Side-chain replacements in a minibinder against a Phage Tail Collar Domain

The target was the Phage Tail Collar Domain from the Terrabacteria group.

Target sequence: MDPLLGDLELFPYGFAPAHWMECAGQILGISQNQALYSLIGTTFGGNGTTTFMLPNIPEDKCPYGMRYYICIQGMYPSRN

Starting binder sequence: SPIRFPGPGSTPRIRLRFPPPDDDDDPVTVDAVLRLSPDGKTVRATVRARGKERRFTIPADDHTMEELLDDSYRALREMGIIPQ

Folding the sequences together gives this model.
């Protein structure tokens, strides 16, 4: 089953797969990422007018050789 | 990392994908809905996966996101979706 925009997943690859970013607290522009912002807002930080942040999950909180990533491109999840 | 609750009654939603118990199966998707306690010290999480639901409480601190991940996985085991 394909991942949806905003999904968080643990991967062992040592690099971000296409359409994913590591959860390292990056600051993103709202205007360039409007759909993702509509899902996570400022849940992990940012000013809420021009910026928002991704989660920051340090490597030492991850199983050996793995990192958390967030899906930054994908289908928008529906609500039931 | 901390989880922010921008106003009274906010309920952030976080979608998590966990490895399946059988490598041939799809990842287990968990929908987590979060509510901050009135005193601001704890977060109540309602997690749903594969038609099942579990609730738990975690501290509201700098590690709330990490705790959510750990406790969501534990909830999957308690729901019988992931083996003990």
């Amino acid at each position: 089953m394909d991942p949806l925009l905003g999904d968080l997943e643990l991967f062992p690859y040592g690099f971000a797969p296409a359409h994913w970013m590591e959860c390292a607290g990056q600051i993103l522009g709202i205007s360039q990422n409007q759909a993702l912002y509509s899902l996570i807002g400022t849940t992990f930080g940012g000013n809420g007018t021009t910026t928002f942040m991704l989660p920051n999950i340090p490597e030492d909180k991850c199983p050996y050789g793995m990192r958390y990533y967030i899906c930054i491109q994908g289908m928008y999840p529906s609500r039931n | 990392s901390p989880i922010r609750f921008p106003g009274p009654g906010s309920t952030p939603r976080i979608r998590l994908r966990f490895p399946p118990p059988d490598d041939d199966d799809d990842p287990v998707t968990v929908d987590a809905v979060l509510r901050l306690s009135p005193d601001g010290k704890t977060v109540r999480a309602t997690v749903r996966a594969r038609g099942k639901e579990r609730r738990f409480t975690i501290p509201a601190d700098d590690h709330t996101m990490e705790e959510l991940l750990d406790d969501s996985y534990r909830a999957l085991r308690e729901m019988g979706i992931i083996p003990q």

All structures were computed rather than measured, as was every judgement of whether a replacement strengthened, weakened or preserved binding.

1. The replacements P20L, P27R and M65L put the binder ahead of the starting design in the prediction. On its second strand, P27 had only grazed target E9, whereas arginine formed a salt bridge with it. In the helix, L65 kept methionine's contacts with target F44 and I57 and added P55. Loop position 20 had no stable contact before or after. Charge pairing, hydrophobic fit or both may have helped, and this design became the incumbent.

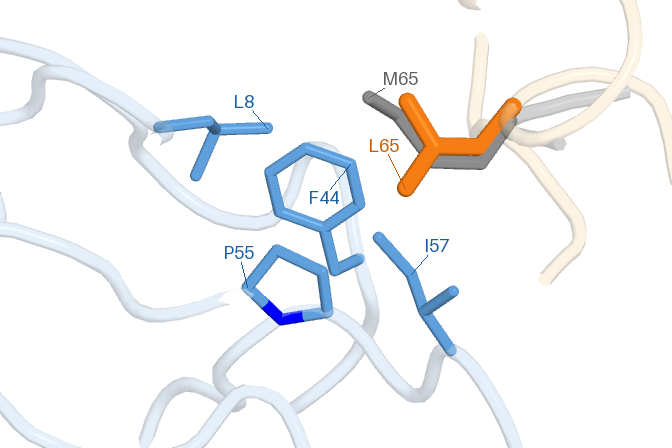
M65L is shown with target L8, F44, P55 and I57, with the old side chain gray, the new one orange and target residues blue. The close-ups each come from a single predicted structure, whose polar contacts are dashed; the text goes by what most predictions agree on, which may be fewer bonds.

2. With D24L and Y73E, predicted affinity rose. The binder's loop aspartate had made no lasting contact, but leucine lay against target Y64 and M66, whose largely nonpolar side chains plausibly suited it better. Helix position 73, previously without a stable contact, now brushed target Y64. Elsewhere, binder P12, L16 and F18 gained contacts with target T43, Y68 and L10, respectively, while binder R15 lost target P77. Both replacements were carried forward.

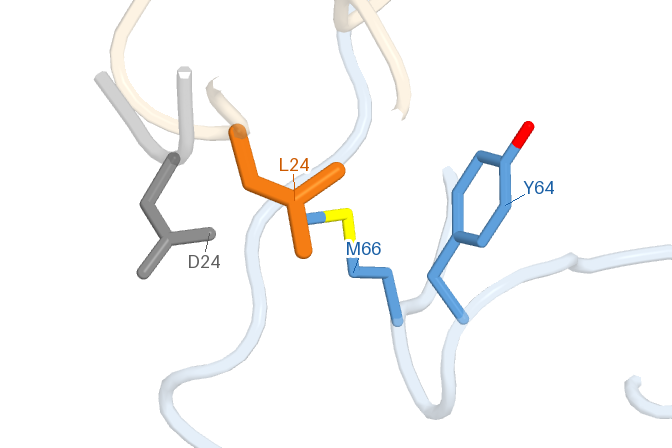
D24L appears beside target Y64 and M66, with the old binder laid onto the new pose.

3. A design bearing R4F, P19F and R27M was far inferior to the incumbent by the score. It could not be placed reliably on the target, so only the former contacts offered clues. Binder R4 had rested on target T43 and G45, and binder P19 on target L10 and Y64. Methionine at 27 could not retain the salt bridge to target E9, one possible cause of the loss.

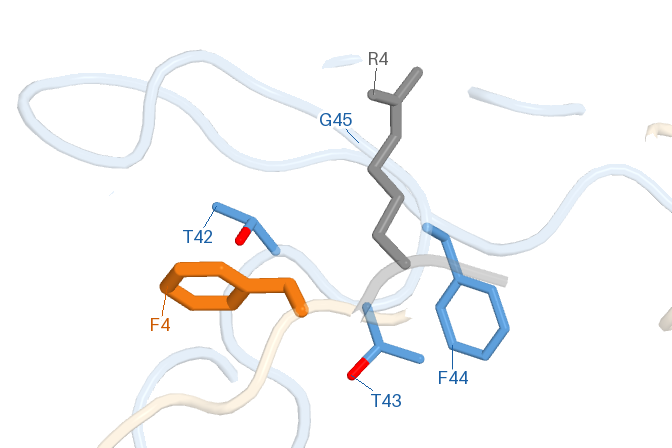
R4F is overlaid on the earlier design's pose beside target T42, T43, F44 and G45.

4. R15L, L24M and R27N together made predicted binding much weaker, and no dependable complex emerged. Binder R15, on the first strand, had formed a salt bridge with target D7, as binder R27 had with target E9. Neutral replacements probably left this acidic stretch poorly complemented, although disturbing the leucine beside target Y64 and M66 may also have mattered.

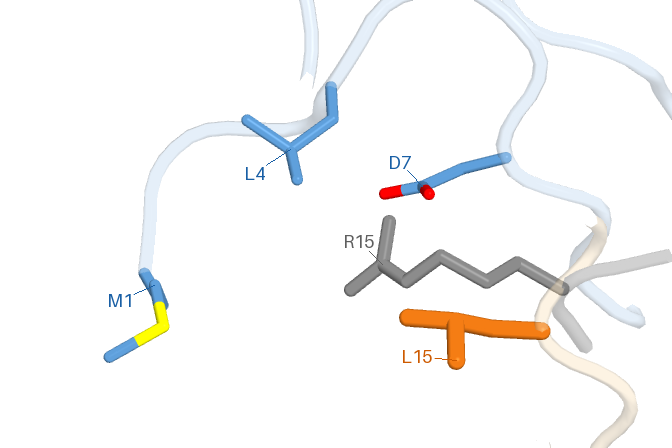
R15L is drawn with target M1, L4 and D7.

5. After R4Q, I14E and L24V, predicted affinity fell sharply. The binding arrangement was uncertain, but in the incumbent, I14 on the first strand had nestled against target L8 and F44, where burying a carboxylate would likely be costly. The binder's loop contacts at positions 4 and 24 were put at risk simultaneously, so glutamate could not be blamed alone.

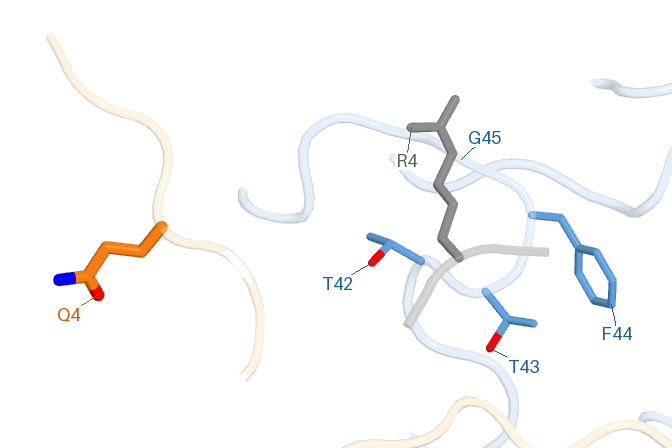
R4Q is superimposed on the earlier design's pose near target T42, T43, F44 and G45.

6. The helix replacements L65Y, L69M and E73L came out far behind in the prediction, with no trustworthy placement. Binder L65 had contacted target F44 and I57, and binder L69 had met target I57 and Y68. A bulky tyrosine and a flexible methionine may have fitted this hydrophobic surface less well than the leucines. Binder E73 had little direct contact to lose.

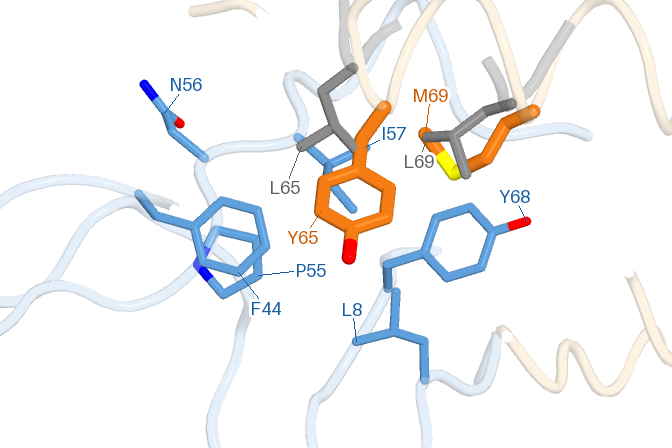
L65Y and L69M are shown among target L8, F44, P55, N56, I57 and Y68.

7. Combining R4K, F18Y and L65F gave a design greatly inferior by the score. Its position on the target was unresolved, although each replacement preserved broad chemical character. Binder F18 had lain against target L10 and Y64, where an added hydroxyl might lack a partner. Phenylalanine at 65, like tyrosine before it, may have crowded target F44 and I57.

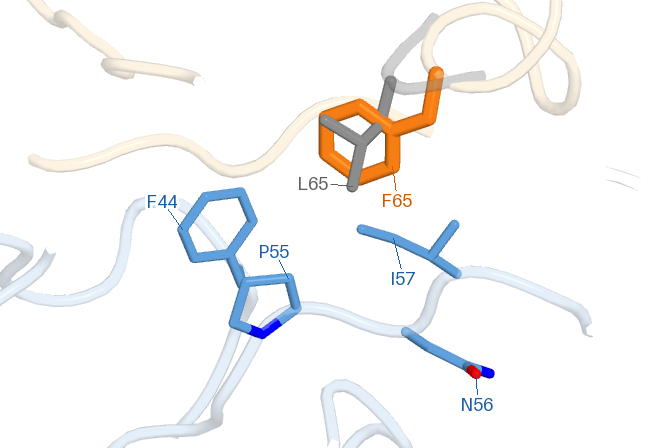
L65F is laid onto the earlier design's pose with target F44, P55, N56 and I57.

8. Predicted binding was far weaker with R4L and R17Y, and the model settled on no credible complex. Binder R17 had made a backbone hydrogen bond with target L8, a salt bridge with target E9 and a hydrogen bond to the backbone of target M1. Tyrosine could in principle preserve the strand pairing, but not the charge pairing. Its effect could not be separated from that of R4L.

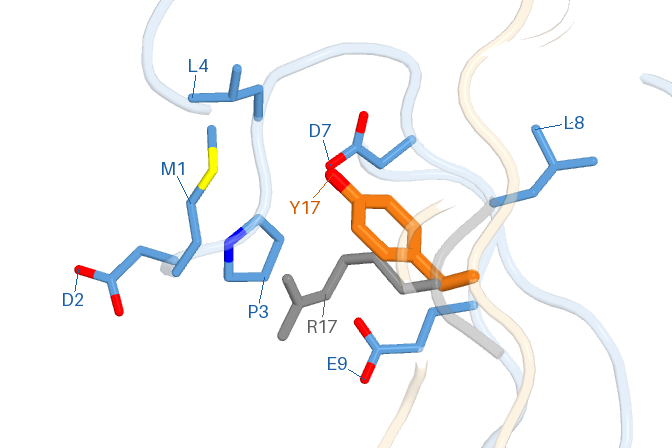
R17Y is overlaid on the earlier design's pose among target residues including M1, P3, D7, L8 and E9.

9. S1N, L24D and T29V lowered predicted affinity steeply. The binder's new N1 hydrogen-bonded to the backbone of target F44, L54 and N56, while position 29 remained without stable contact. Restoring aspartate at 24, however, removed the packing against target Y64 and M66. Binder L16 also lost target Y68, and binder R17 exchanged its bond to target M1 for a salt bridge with D7. The added polar contacts apparently did not compensate for the lost nonpolar ones.

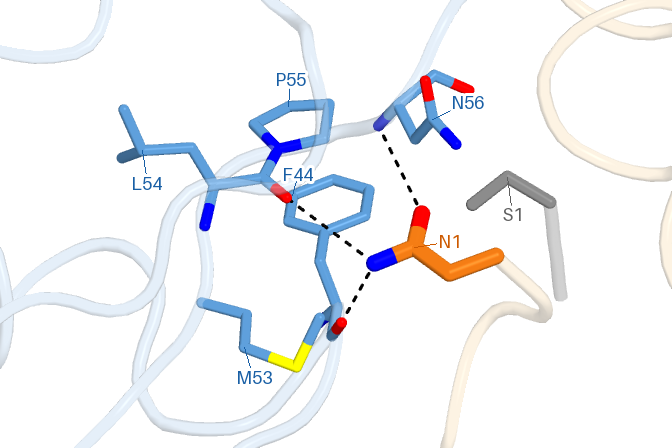
S1N appears with target F44, M53, L54, P55 and N56.

10. The design with P12W, L65I and L69F finished far behind the incumbent in the prediction and lacked a reliable bound structure. Binder P12 had sat against target T43, and both helix leucines against target I57. Larger rings at 12 and 69 may have been hard to accommodate, and isoleucine, which branches nearer the backbone, need not fit where leucine does.

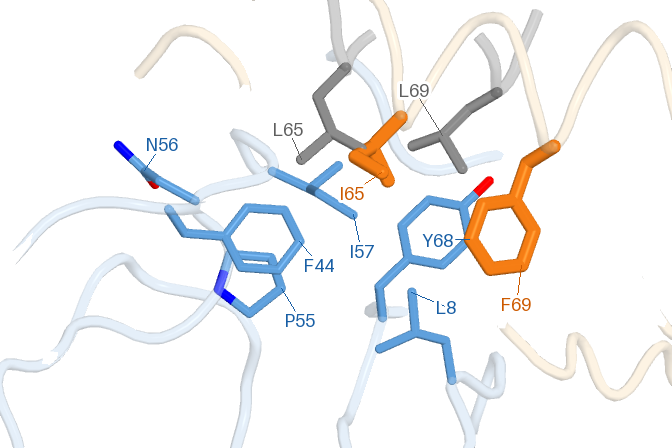
L65I and L69F are drawn with target L8, F44, P55, N56, I57 and Y68.

11. P6F, I14L and E66A proved markedly inferior by the score, and their new contacts could not be established. Binder P6 had only skimmed target T42. Likelier sources of the loss were the altered branching at 14, beside target L8 and F44, and the truncation of binder E66, which had reached from the helix to target P58 and K61.

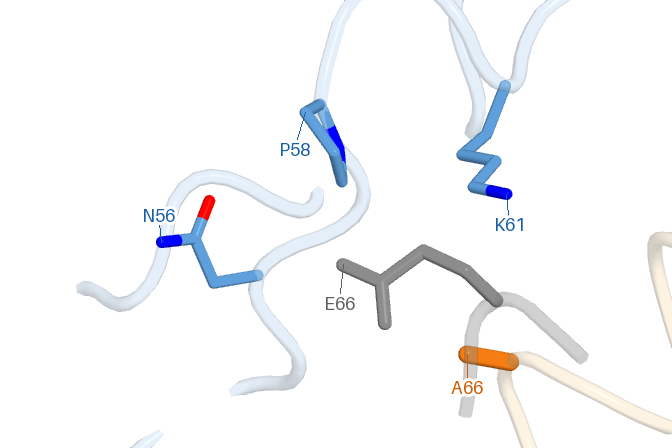
E66A is shown beside target N56, P58 and K61.

12. When the helix received E66K, D70F and E73Q, predicted affinity fell a long way. No convincing complex was obtained, but the earlier contacts suggested an electrostatic reason. Binder D70 had formed a salt bridge with target K61, which binder E66 also touched. The replacements removed both acids and introduced a positive charge where it could repel that lysine.

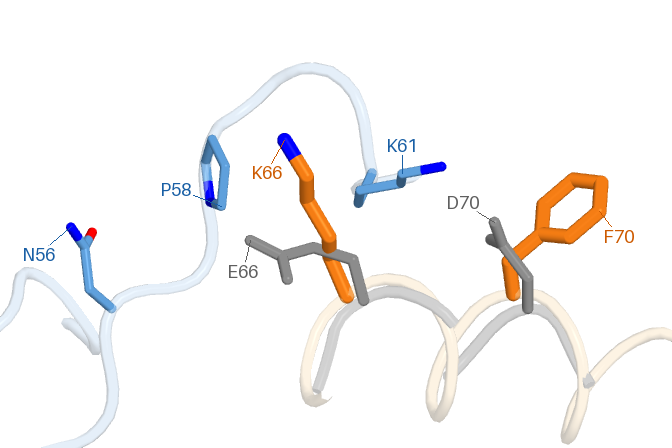
E66K and D70F appear with target N56, P58 and K61.

13. R4M, P12G and E73D left predicted binding much weaker. Binder M4 kept the backbone hydrogen bond to target T43 but lacked arginine's contact with G45. Binder G12 lost proline's contact with target T43, and D73 no longer brushed target Y64. Binder L16 and F18 also parted from target Y68 and L10, respectively, suggesting that the interface had loosened beyond the replaced sites.

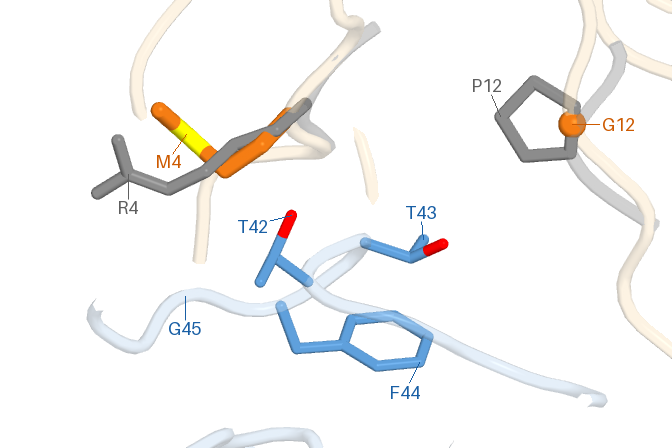
R4M and P12G are shown near target T42, T43, F44 and G45.

14. The pair I3L and F18Y came out far behind in the prediction, with its binding mode undetermined. Binder I3 had made only glancing contact with target T43, whereas F18 had been seated against target L10 and Y64. This second loss involving F18Y added to the suspicion that a hydroxyl was unwelcome there, though the replacement was not tested alone.

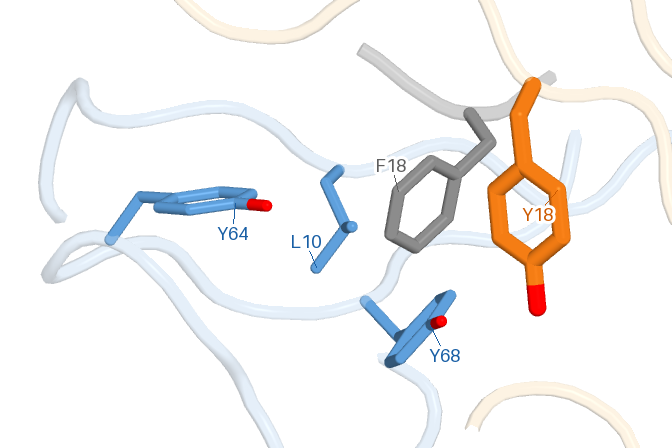
F18Y is superimposed on the earlier design's pose beside target L10, Y64 and Y68.

15. A design bearing P6N, D23N and A32V was superior by the score. Contacts at these sites did not explain why: binder position 6 still only grazed target T42, and 23 and 32 had no stable partners on the target. The effect may have been indirect, since binder S1 and R4 gained hydrogen bonds to the backbone of target N56 and G46, respectively, and binder D70 settled against target K61, although binder L16 lost target Y68. This design succeeded design 2 as the incumbent.

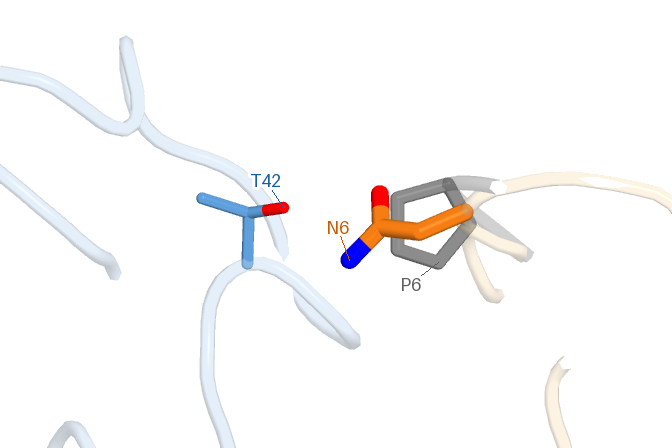
P6N is drawn beside target T42.

16. With R4D, L24G and R27P, predicted affinity fell heavily. Binder D4 retained the backbone hydrogen bond to target T43 but lost the contacts with G45 and G46. Glycine at 24 gave up target Y64 and M66, and proline at 27 forfeited the salt bridge to target E9 and the hydrogen bond to the L10 backbone. Binder F18 and P19 also lost packing, so the decline probably had several causes.

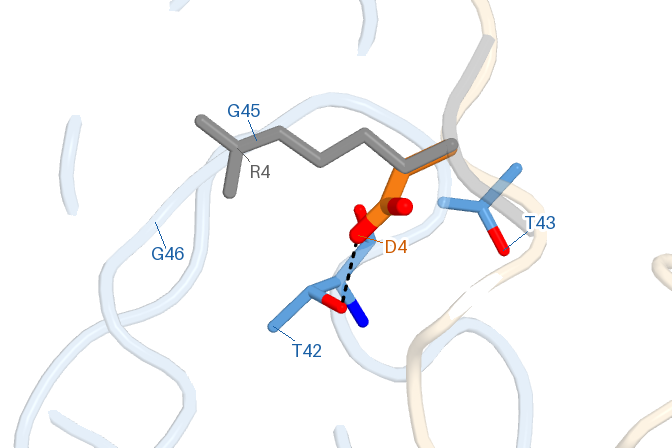
R4D appears with target T42, T43, G45 and G46.

Design 15 was the best overall, carrying P6N, P20L, D23N, D24L, P27R, A32V, M65L and Y73E. Its predicted binding was far stronger than that of the starting design, and its interface was modelled with confidence.

Final binder sequence: SPIRFNGPGSTPRIRLRFPLPDNLDDRVTVDVVLRLSPDGKTVRATVRARGKERRFTIPADDHTLEELLDDSERALREMGIIPQ

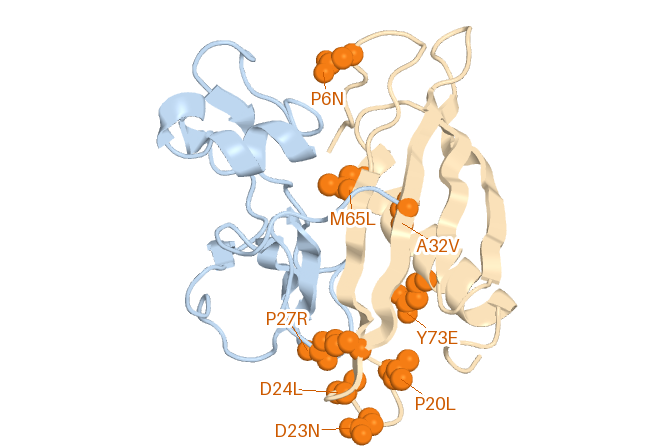
The whole final complex is shown with the target pale blue, the binder pale orange and the side chains that differ from the start as orange spheres.

Because replacements were always made in groups, preferences at single positions remained inferences. The predictions favored a binder strand paired with the backbone of target L8, with arginines at 15, 17 and 27 complementing target D7 and E9. They also favored nonpolar side chains on and after that strand: binder I14 against target F44, L16 against target L8, F18 and P19 against target L10 and Y64, and L24 against target Y64 and M66. In the binder's helix, the preferred pattern was leucine at 65 and 69 for target F44, P55, I57 and Y68, with acids at 66 and 70 beside target K61. Binder R4 and P12 held the target loop around T43, and every design that replaced either fell far behind. The predictions argued against removing those charges, adding polarity at 14 or 18, shortening or charging the side chain at 24, and exchanging the helix leucines for aromatic residues.